# Side-chain swaps in a minibinder against Cas5/Cmx5/DevS

The surface covered by the binder is a group of β-strands, flanked by loops and a short helical stretch, with hydrophobic, polar and charged side chains close together. It belongs to the type I-MYXAN CRISPR-associated protein Cas5/Cmx5/DevS from Synechococcaceae, and the sequence used may be a single domain. All structures and binding effects here, however plausible, are computed predictions rather than measurements.

Target sequence: MIQLQIEVPIACFRQSRAREFAETYLVPPPATVYGMLLALIGEWDRYRYTGTQLALALMSQPQQSTVIRTFRRFKSKDIGDPTNARPDYQQLLTDVQILVLVKGTLADQLEQAFDHPESIVRSGGLSLGESRDLVNAVTRVKDSLHSGQWLMQDQDGILTLPYWVDHVGSQGTRWRRYSLVSQVVSPSDPPELAWTEIQTA

Starting design: SERERRALAAFREAYERALEEDGDFDEEEREDIPRSHERVMRQAVRAYARRGRDLNALFAAGARAFVRLLRGR

Predicted structure:
């Protein structure tokens, strides 16, 4: 098992493709984290490490803000018409810090990559979610006790997050319900319900 | 702090350059968009300063993110 902390200064874990208002999830979905881990080791085949288990904890209290992304102009003959331009908005989170625990053969590859950083494949900036949500740091962490929020599977949870995304449209996307549960975070002893298996079914 | 001011100034400079290069923003957009994004960058700078984090790395990540946002990509 490898224990990683991911630092993202400014992020939008986009919930939908709505142009007028891009909302964010409170945490990166498990599928998004899996994709970043593959990119870290230069793996392009998302099926290569199915069966990987991920556990996520939110280790910060991100602040949410809404910004103007752009203006859309509506075509109108009247220059003075107050409905001639409307802003498009986007939610952003600041100071996102995520603990990620990884089990399986992907964890072994990640350990090897961090032991030999010269072997890490990089073809650009590392991102989490959209390409503009650049990761500031990914570091191995030692086992220590911290306050945080586990992302736990919860049939009654209010968070519906994808744990698998297929490049061929949305038909292959797999969803699960979660809740964020405040408690002491021990990276060596996560709650059983904090584990998500990366699988196509 | 002085590091916070430098990070904000560098970010603002990158923003103004991106607006000039893209060319399709009207006067209202050129005023409102940078103002709203400056607030978010200021929040991030303050959070990282309280934690003793490297502000240069924060600027690099933030500036690239906001430039791409302006281009709608």
């Amino acid at each position: 098992m490898i224990q990683l902390q991911i630092e993202v200064p400014i992020a939008c874990f986009r919930q939908s493709r709505a142009r007028e208002f891009a909302e964010t999830y409170l945490v990166p979905p498990p599928a998004t984290v899996y994709g970043m881990l593959l990119a870290l080791i230069g793996e392009w085949d998302r099926y290569r490490y199915t069966g990987t288990q991920l556990a996520l904890a939110l280790m910060s209290q991100p602040q949410q803000s809404t910004v103007i992304r752009t203006f859309r102009r509506f075509k109108s003959k009247d220059i003075g018409d107050p409905t001639n331009a409307r802003p498009d908005y986007q939610q952003l989170l600041t100071d996102v810090q995520i603990l990620v625990l990884v089990k399986g053969t992907l964890a072994d590859q990640l350990e090897q990559a961090f032991d030999h950083p010269e072997s890490i494949v990089r073809s650009g900036g590392l991102s989490l979610g959209e390409s503009r949500d650049l990761v500031n740091a990914v570091t191995r962490v030692k086992d220590s006790l911290h306050s945080g929020q586990w992302l736990m599977q919860d049939q009654d949870g209010i968070l519906t997050l994808p744990y698998w995304v297929d490049h061929v449209g949305s038909q292959g996307t797999r969803w699960r319900r979660y809740s964020l549960v405040s408690q002491v975070v021990s990276p060596s002893d996560p709650p059983e319900l904090a584990w998500t298996e990366i699988q196509t079914a | 702090s002085e590091r916070e001011r430098r990070a904000l100034a560098a970010f603002r400079e990158a923003y103004e350059r991106a607006l000039e290069e893209d060319g399709d923003f009207d006067e209202e957009e050129r005023e409102d968009i940078p103002r709203s994004h400056e607030r978010v960058m200021r929040q991030a700078v303050r959070a990282y300063a309280r934690r003793g984090r490297d502000l240069n790395a924060l600027f690099a990540a933030g500036a690239r993110a906001f430039v791409r946002l302006l281009r709608g990509r």

The starting design, a 73-residue helical minibinder, has no reliably modelled position on the target. It serves as the initial running best. Each variant is built from the running best and compared with it, and every swap is in the binder.

## 1. Tyr48 to Lys

Tyr48, in the binder's second helix, has no contacts that can be assigned. Here its swap to Lys is examined, and predicted binding is diminished. The variant is no better placed on the target, so contacts cannot explain the loss. Tyr48 stays.

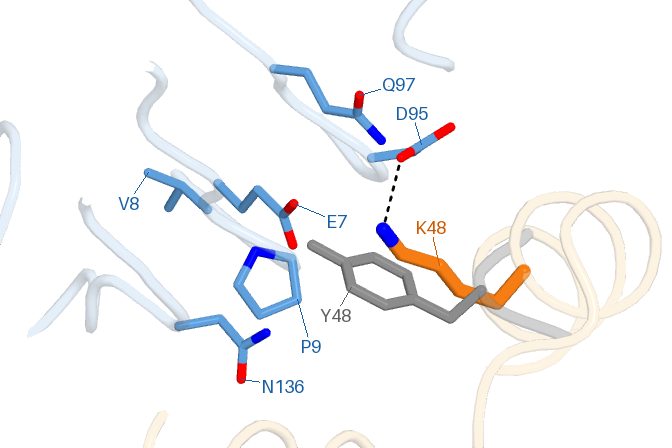
Tyr48 to Lys near target Glu7, Pro9 and Asp95, with the old side chain gray, the new one orange and target residues blue. Only one of the repeated predictions is pictured each time, with dashes for its possible hydrogen bonds; some don't hold up in repeat predictions, and the text doesn't count them.

## 2. Arg51 to Asn

Arg51, also in helix 2, likewise has no known partner. With Asn in its place, predicted binding is roughly maintained. Asn51 hydrogen-bonds to target Asp95, but this appears to bring no net benefit, and Arg51 is retained.

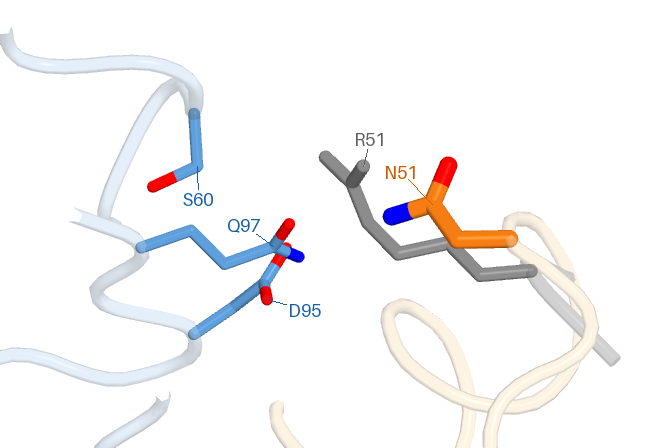
Arg51 to Asn, with target Ser60, Asp95 and Gln97.

## 3. Leu58 to Ile and Phe66 to Asn

Both residues lie in helix 3, their contacts still undefined. Per the model, the pair of swaps probably leaves affinity about where it was. The binder's placement remains uncertain, so little can be learned about either position, and neither swap is kept.

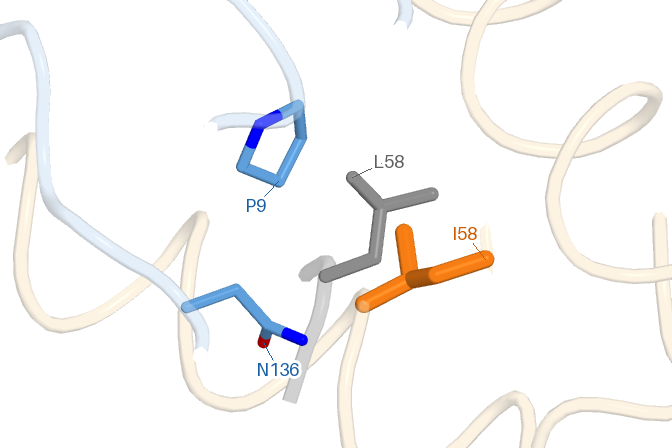
Leu58 to Ile, with target Pro9 and Asn136.

## 4. Asp32 to Leu

Asp32 is an acidic residue in helix 2 with no established contact. Here Leu is examined in its place, and predicted binding is enhanced. The binder now has a defined position, with Leu32 resting against target Phe71. An aliphatic side chain can cover an aromatic ring without the cost of stripping water from a carboxylate, which probably explains the gain. This variant becomes the running best.

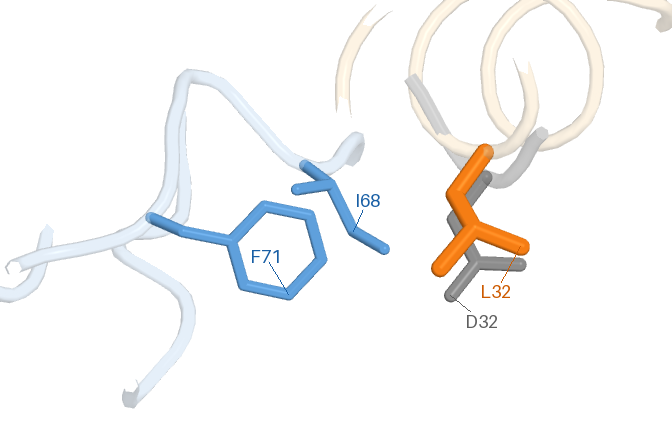
Asp32 to Leu, with target Ile68 and Phe71.

## 5. Ile33 to Tyr

The neighboring Ile33 leans on target Ile68. With Tyr substituted, binding is predicted to improve. Tyr33 lies against target Thr70 and hydrogen-bonds to it and to the backbone of Phe71. Binder His37 gains a hydrogen bond to the backbone of target Ile68, while binder Ser36 loses its hold on that residue and Glu29 leaves target Phe71. The longer reach of the new side chain may seat the helix better. Tyr33 is carried forward.

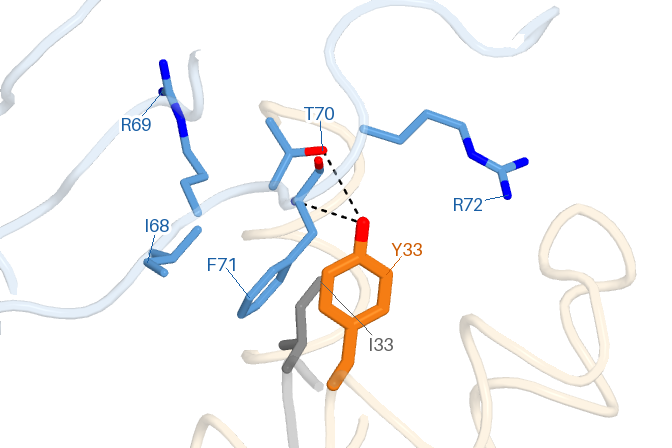
Ile33 to Tyr, with target Ile68, Thr70 and Phe71.

## 6. Gln43 to Asn

Gln43, farther along helix 2, touches target Gln63 and hydrogen-bonds to target Ser65. Per the model, shortening it to Asn probably lowers affinity. Asn43 loses both partners and meets target Thr94 instead. In this pose, the shorter amide seems unable to span the gap. The running best is unchanged.

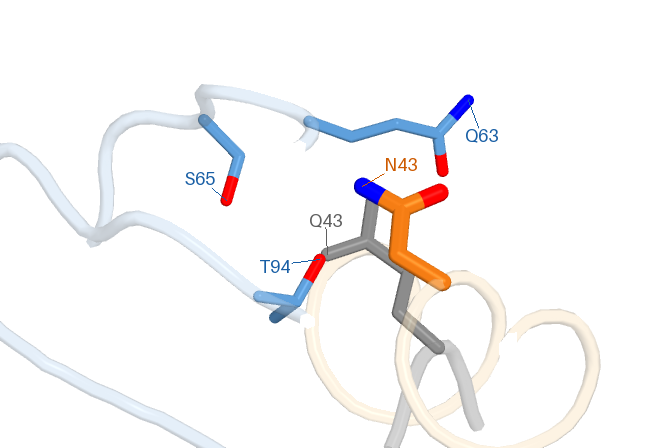
Gln43 to Asn, with target Gln63, Ser65 and Thr94.

## 7. His37 to Phe

His37, in helix 2, sits against target Val67 and hydrogen-bonds to the backbone of Ile68. Here Phe is examined, and predicted binding is greatly diminished. The model can no longer place the binder reliably. Phe keeps a flat ring but has no nitrogen to pair with the strand's backbone, a likely cause of the loss. His37 stays.

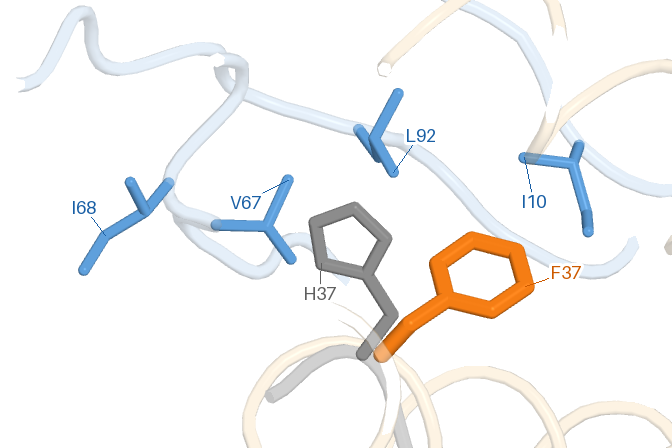
His37 to Phe, with target Ile10, Val67, Ile68 and Leu92.

## 8. His37 to Arg and Gln43 to Asn

His37 contacts target Val67 and Ile68, and Gln43 contacts target Gln63 and Ser65. With both swaps applied, predicted binding is sharply reduced, and the pose again becomes uncertain. Asn43 alone cost less, which points to Arg37 for the additional loss. Arg can donate hydrogen bonds, but is perhaps too long and flexible to stand in for the compact ring. Both swaps are dropped.

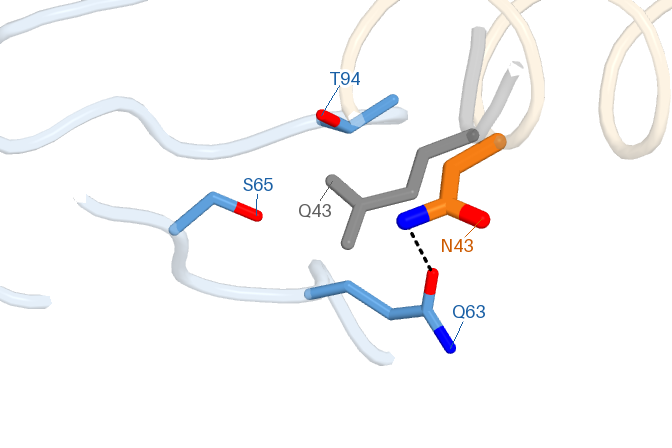
Gln43 to Asn, with target Gln63, Ser65 and Thr94.

## 9. Gln43 to Asn and Ala65 to Tyr

Gln43 has the same partners as before, while binder Ala65, in helix 3, only grazes target Leu134. Per the model, these swaps together probably boost affinity greatly.

Tyr65 nestles among target Ile10, Leu92, Arg132 and Asp133, and hydrogen-bonds to Asp133. Asn43 now reaches target Gln63, Ser65 and Thr94. Binder Arg50 gains a salt bridge to target Asp95, while binder Leu58 and Phe66 leave target Pro9 and Ile10, respectively.

Because Asn43 alone was unfavorable on the same background, the gain is best attributed to Tyr65. It seems to fill a hollow with a hydrophobic wall and a polar rim that Ala left empty. Both swaps enter the running best.

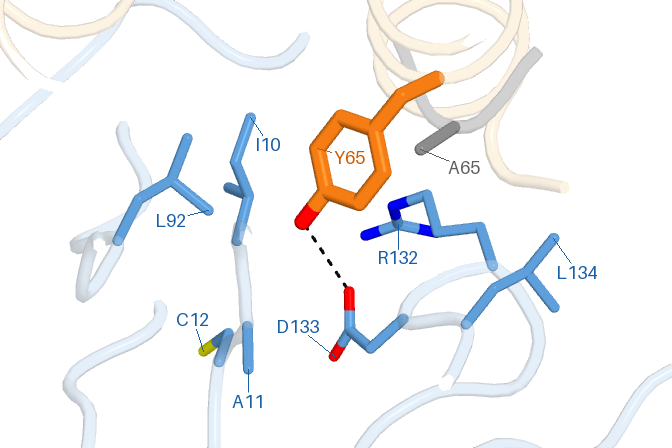
Ala65 to Tyr, with target Ile10, Leu92, Arg132 and Asp133.

## 10. Asp26 to Leu and Tyr65 to Trp

Asp26, in a binder loop, brushes target Arg73, and Tyr65 occupies the hollow just described. Here the two swaps are examined together, and predicted binding is greatly diminished.

Leu26 meets target Arg73 and Ile79, and Trp65 keeps all of Tyr's partners, but the binder shifts. Its Val40 trades target Ile10 for Ser65, Asn43 loses target Gln63 and Ser65, and Ala44 and Tyr48 pick up contacts. The bulkier ring may displace the binder, or the lost negative charge may matter beside a basic stretch of the target. The effects cannot be separated, and neither swap is kept.

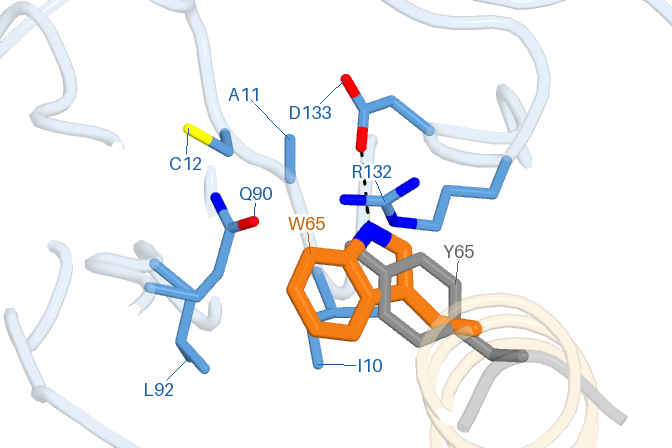
Tyr65 to Trp, with target Ile10, Leu92, Arg132 and Asp133.

## 11. His37 to Leu

His37 still lies against target Val67 and bonds to the Ile68 backbone. With Leu there, binding is presumably much reduced, and no dependable pose remains. Taken with Phe and Arg, this suggests that the site needs both a compact shape and a well-aimed hydrogen bond. His37 is retained.

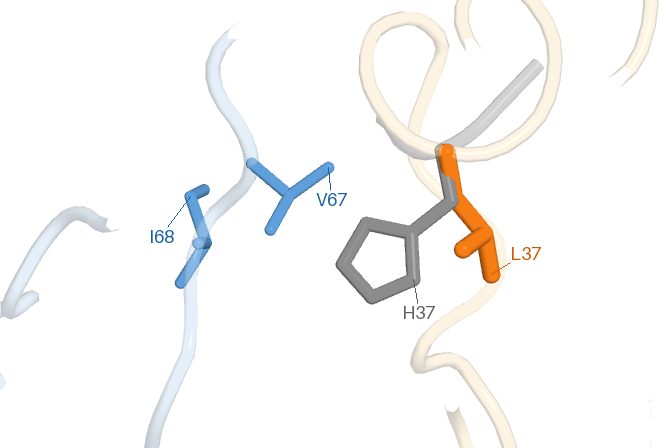
His37 to Leu, with target Val67 and Ile68.

## 12. Tyr33 to Leu

In the running best, Tyr33 covers target Ile68 and Phe71 and hydrogen-bonds to the Phe71 backbone. Per the model, Leu probably makes little difference to affinity. It touches both residues without the hydrogen bond. The binder shifts, gaining contacts through Glu29, Arg39 and Ala44 and losing some through Val40 and Asn43. Hydrophobic cover of the two target residues may therefore matter more than the hydroxyl. Tyr33 stays.

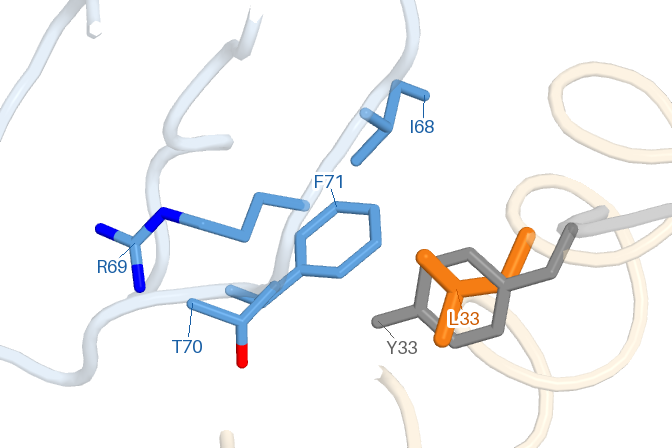
Tyr33 to Leu, with target Ile68, Thr70 and Phe71.

## 13. Tyr33 to Asn

Here Asn is examined in place of the same Tyr33, the partner of target Ile68 and Phe71. Predicted binding is greatly diminished. Asn33 touches target Ile68 and makes a main-chain hydrogen bond with it, but does not reach Phe71. The binder moves: Glu29 and Arg30 find new contacts, while Leu32 loses target Phe71 and His37 loses both its partners. A small polar residue seems unable to hold the helix on this hydrophobic patch, and the swap is dropped.

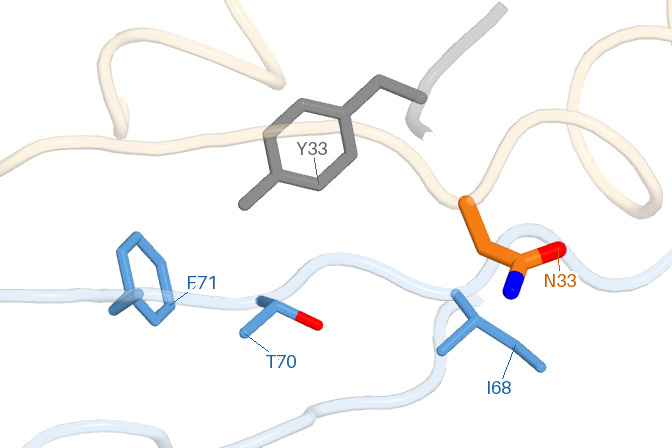
Tyr33 to Asn, with target Ile68, Thr70 and Phe71.

## 14. Leu70 to Val

Binder Leu70, near the end of helix 3, rests against target Arg69. With Val substituted, binding is presumably enhanced. Val70 keeps that contact and its backbone forms a hydrogen bond to target Thr70, although binder Asn43 loses its bond to target Ser65. The smaller side chain may let the main chain approach the strand more closely. This variant becomes the running best.

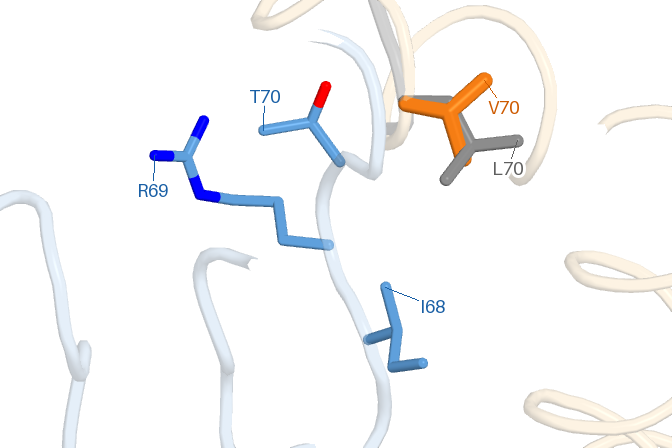
Leu70 to Val, with target Ile68, Arg69 and Thr70.

## 15. Tyr48 to Lys and Arg51 to Pro

Tyr48 now lies against target Pro9, while Arg51 forms a salt bridge with target Asp95 and touches Gln97. Per the model, the two swaps probably lower affinity substantially.

Lys48 pairs with target Glu7, but Pro51 has no lasting partner. Binder Arg50 and Arg53 lose their salt bridges to target Asp95 and Glu7, respectively, and Val70 loses its backbone bond. Proline may distort the helix, and Lys48 was already unfavorable in the starting design, so either could contribute. Neither is kept.

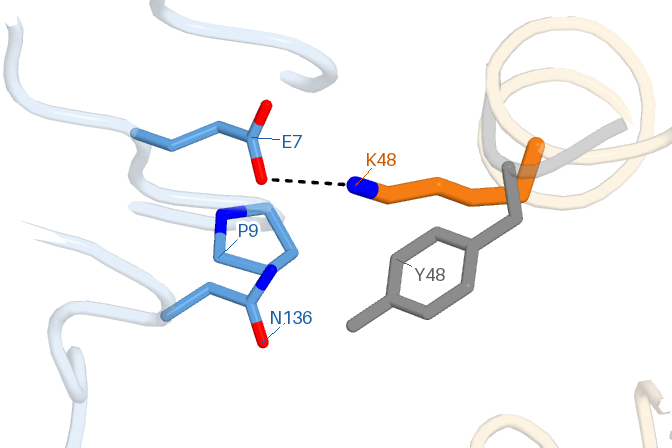
Tyr48 to Lys, with target Glu7, Pro9 and Asn136.

## 16. Asn43 to Phe

Asn43 sits against target Gln63 and Thr94. Here Phe is examined, and predicted binding is diminished. The ring keeps both partners, and binder Tyr48 and Phe66 gain contacts with target Glu7 and Ile10, respectively. However, binder Ser36 loses target Ile68, and Arg50 loses its salt bridge. A bulky ring on this polar patch may nudge the helix away from contacts on either side. Asn43 stays.

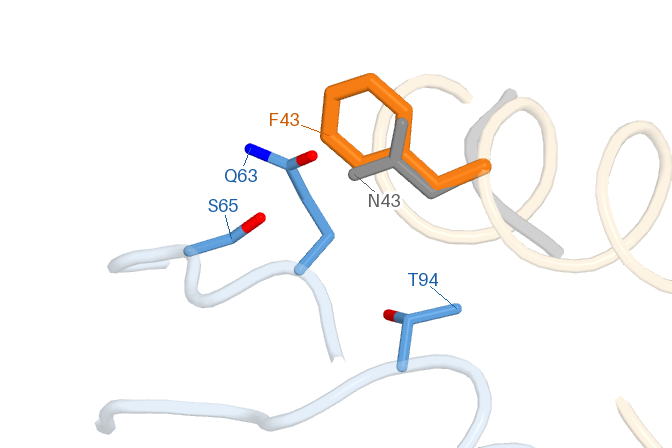
Asn43 to Phe, with target Gln63, Ser65 and Thr94.

## 17. Leu32 to Met and Arg50 to Tyr

Leu32 covers target Ile68 and Phe71, and Arg50 pairs with target Asp95. With both swaps applied, predicted binding is sharply reduced. Met32 touches only Phe71, and Tyr50 finds no stable partner. Binder Ser36 and Asn43 also lose contacts, while Tyr48 and Phe66 gain some. Thinner hydrophobic cover and the missing charge pair are both plausible causes, and this variant cannot distinguish them. Neither swap is kept.

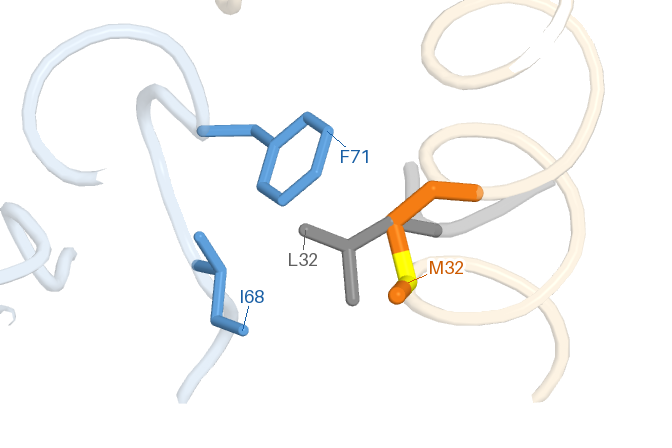
Leu32 to Met, with target Ile68 and Phe71.

## The overall best design

The overall best is variant 14, which carries Asp32 to Leu, Ile33 to Tyr, Gln43 to Asn, Ala65 to Tyr and Leu70 to Val. It is predicted to bind far better than the starting design, with a confidently modelled interface.

Final design: SERERRALAAFREAYERALEEDGDFDEEERELYPRSHERVMRNAVRAYARRGRDLNALFAAGARYFVRLVRGR

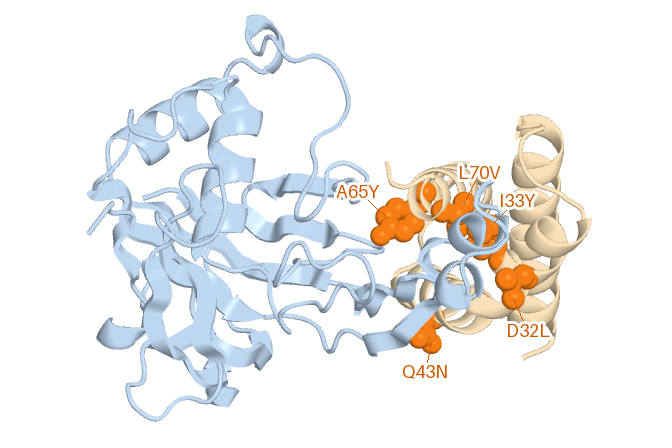
The whole final complex, with the target pale blue, the binder pale orange and side chains that differ from the start as orange spheres.

## What this target wants from a binder

The predictions favor hydrophobic cover over target Ile68 and Phe71, supplied by Leu at binder position 32 and Tyr or Leu at 33. They favor His at binder position 37, bonded to the target Ile68 backbone, which binder Ser36 also engages. In helix 3, they favor Tyr at 65, filling the hollow between target Ile10, Leu92, Arg132 and Asp133, and Val over Leu at 70.

Binder position 43 appears to suit an amide. Gln did better than Asn when compared directly, so Asn is not shown to be an improvement in itself. Around the edge, the model pairs binder Arg50 and Arg51 with target Asp95, binder Arg53 with target Glu7, and binder Asp26 with target Lys75, though the value of each pair is not isolated.

The predictions argue against Asp at binder position 32, Asn at 33, Phe, Leu or Arg at 37, Phe at 43 and Lys at 48. Leu26, Trp65, Pro51, Met32 and Tyr50 appeared only in unfavorable pairs, so their individual effects remain uncertain.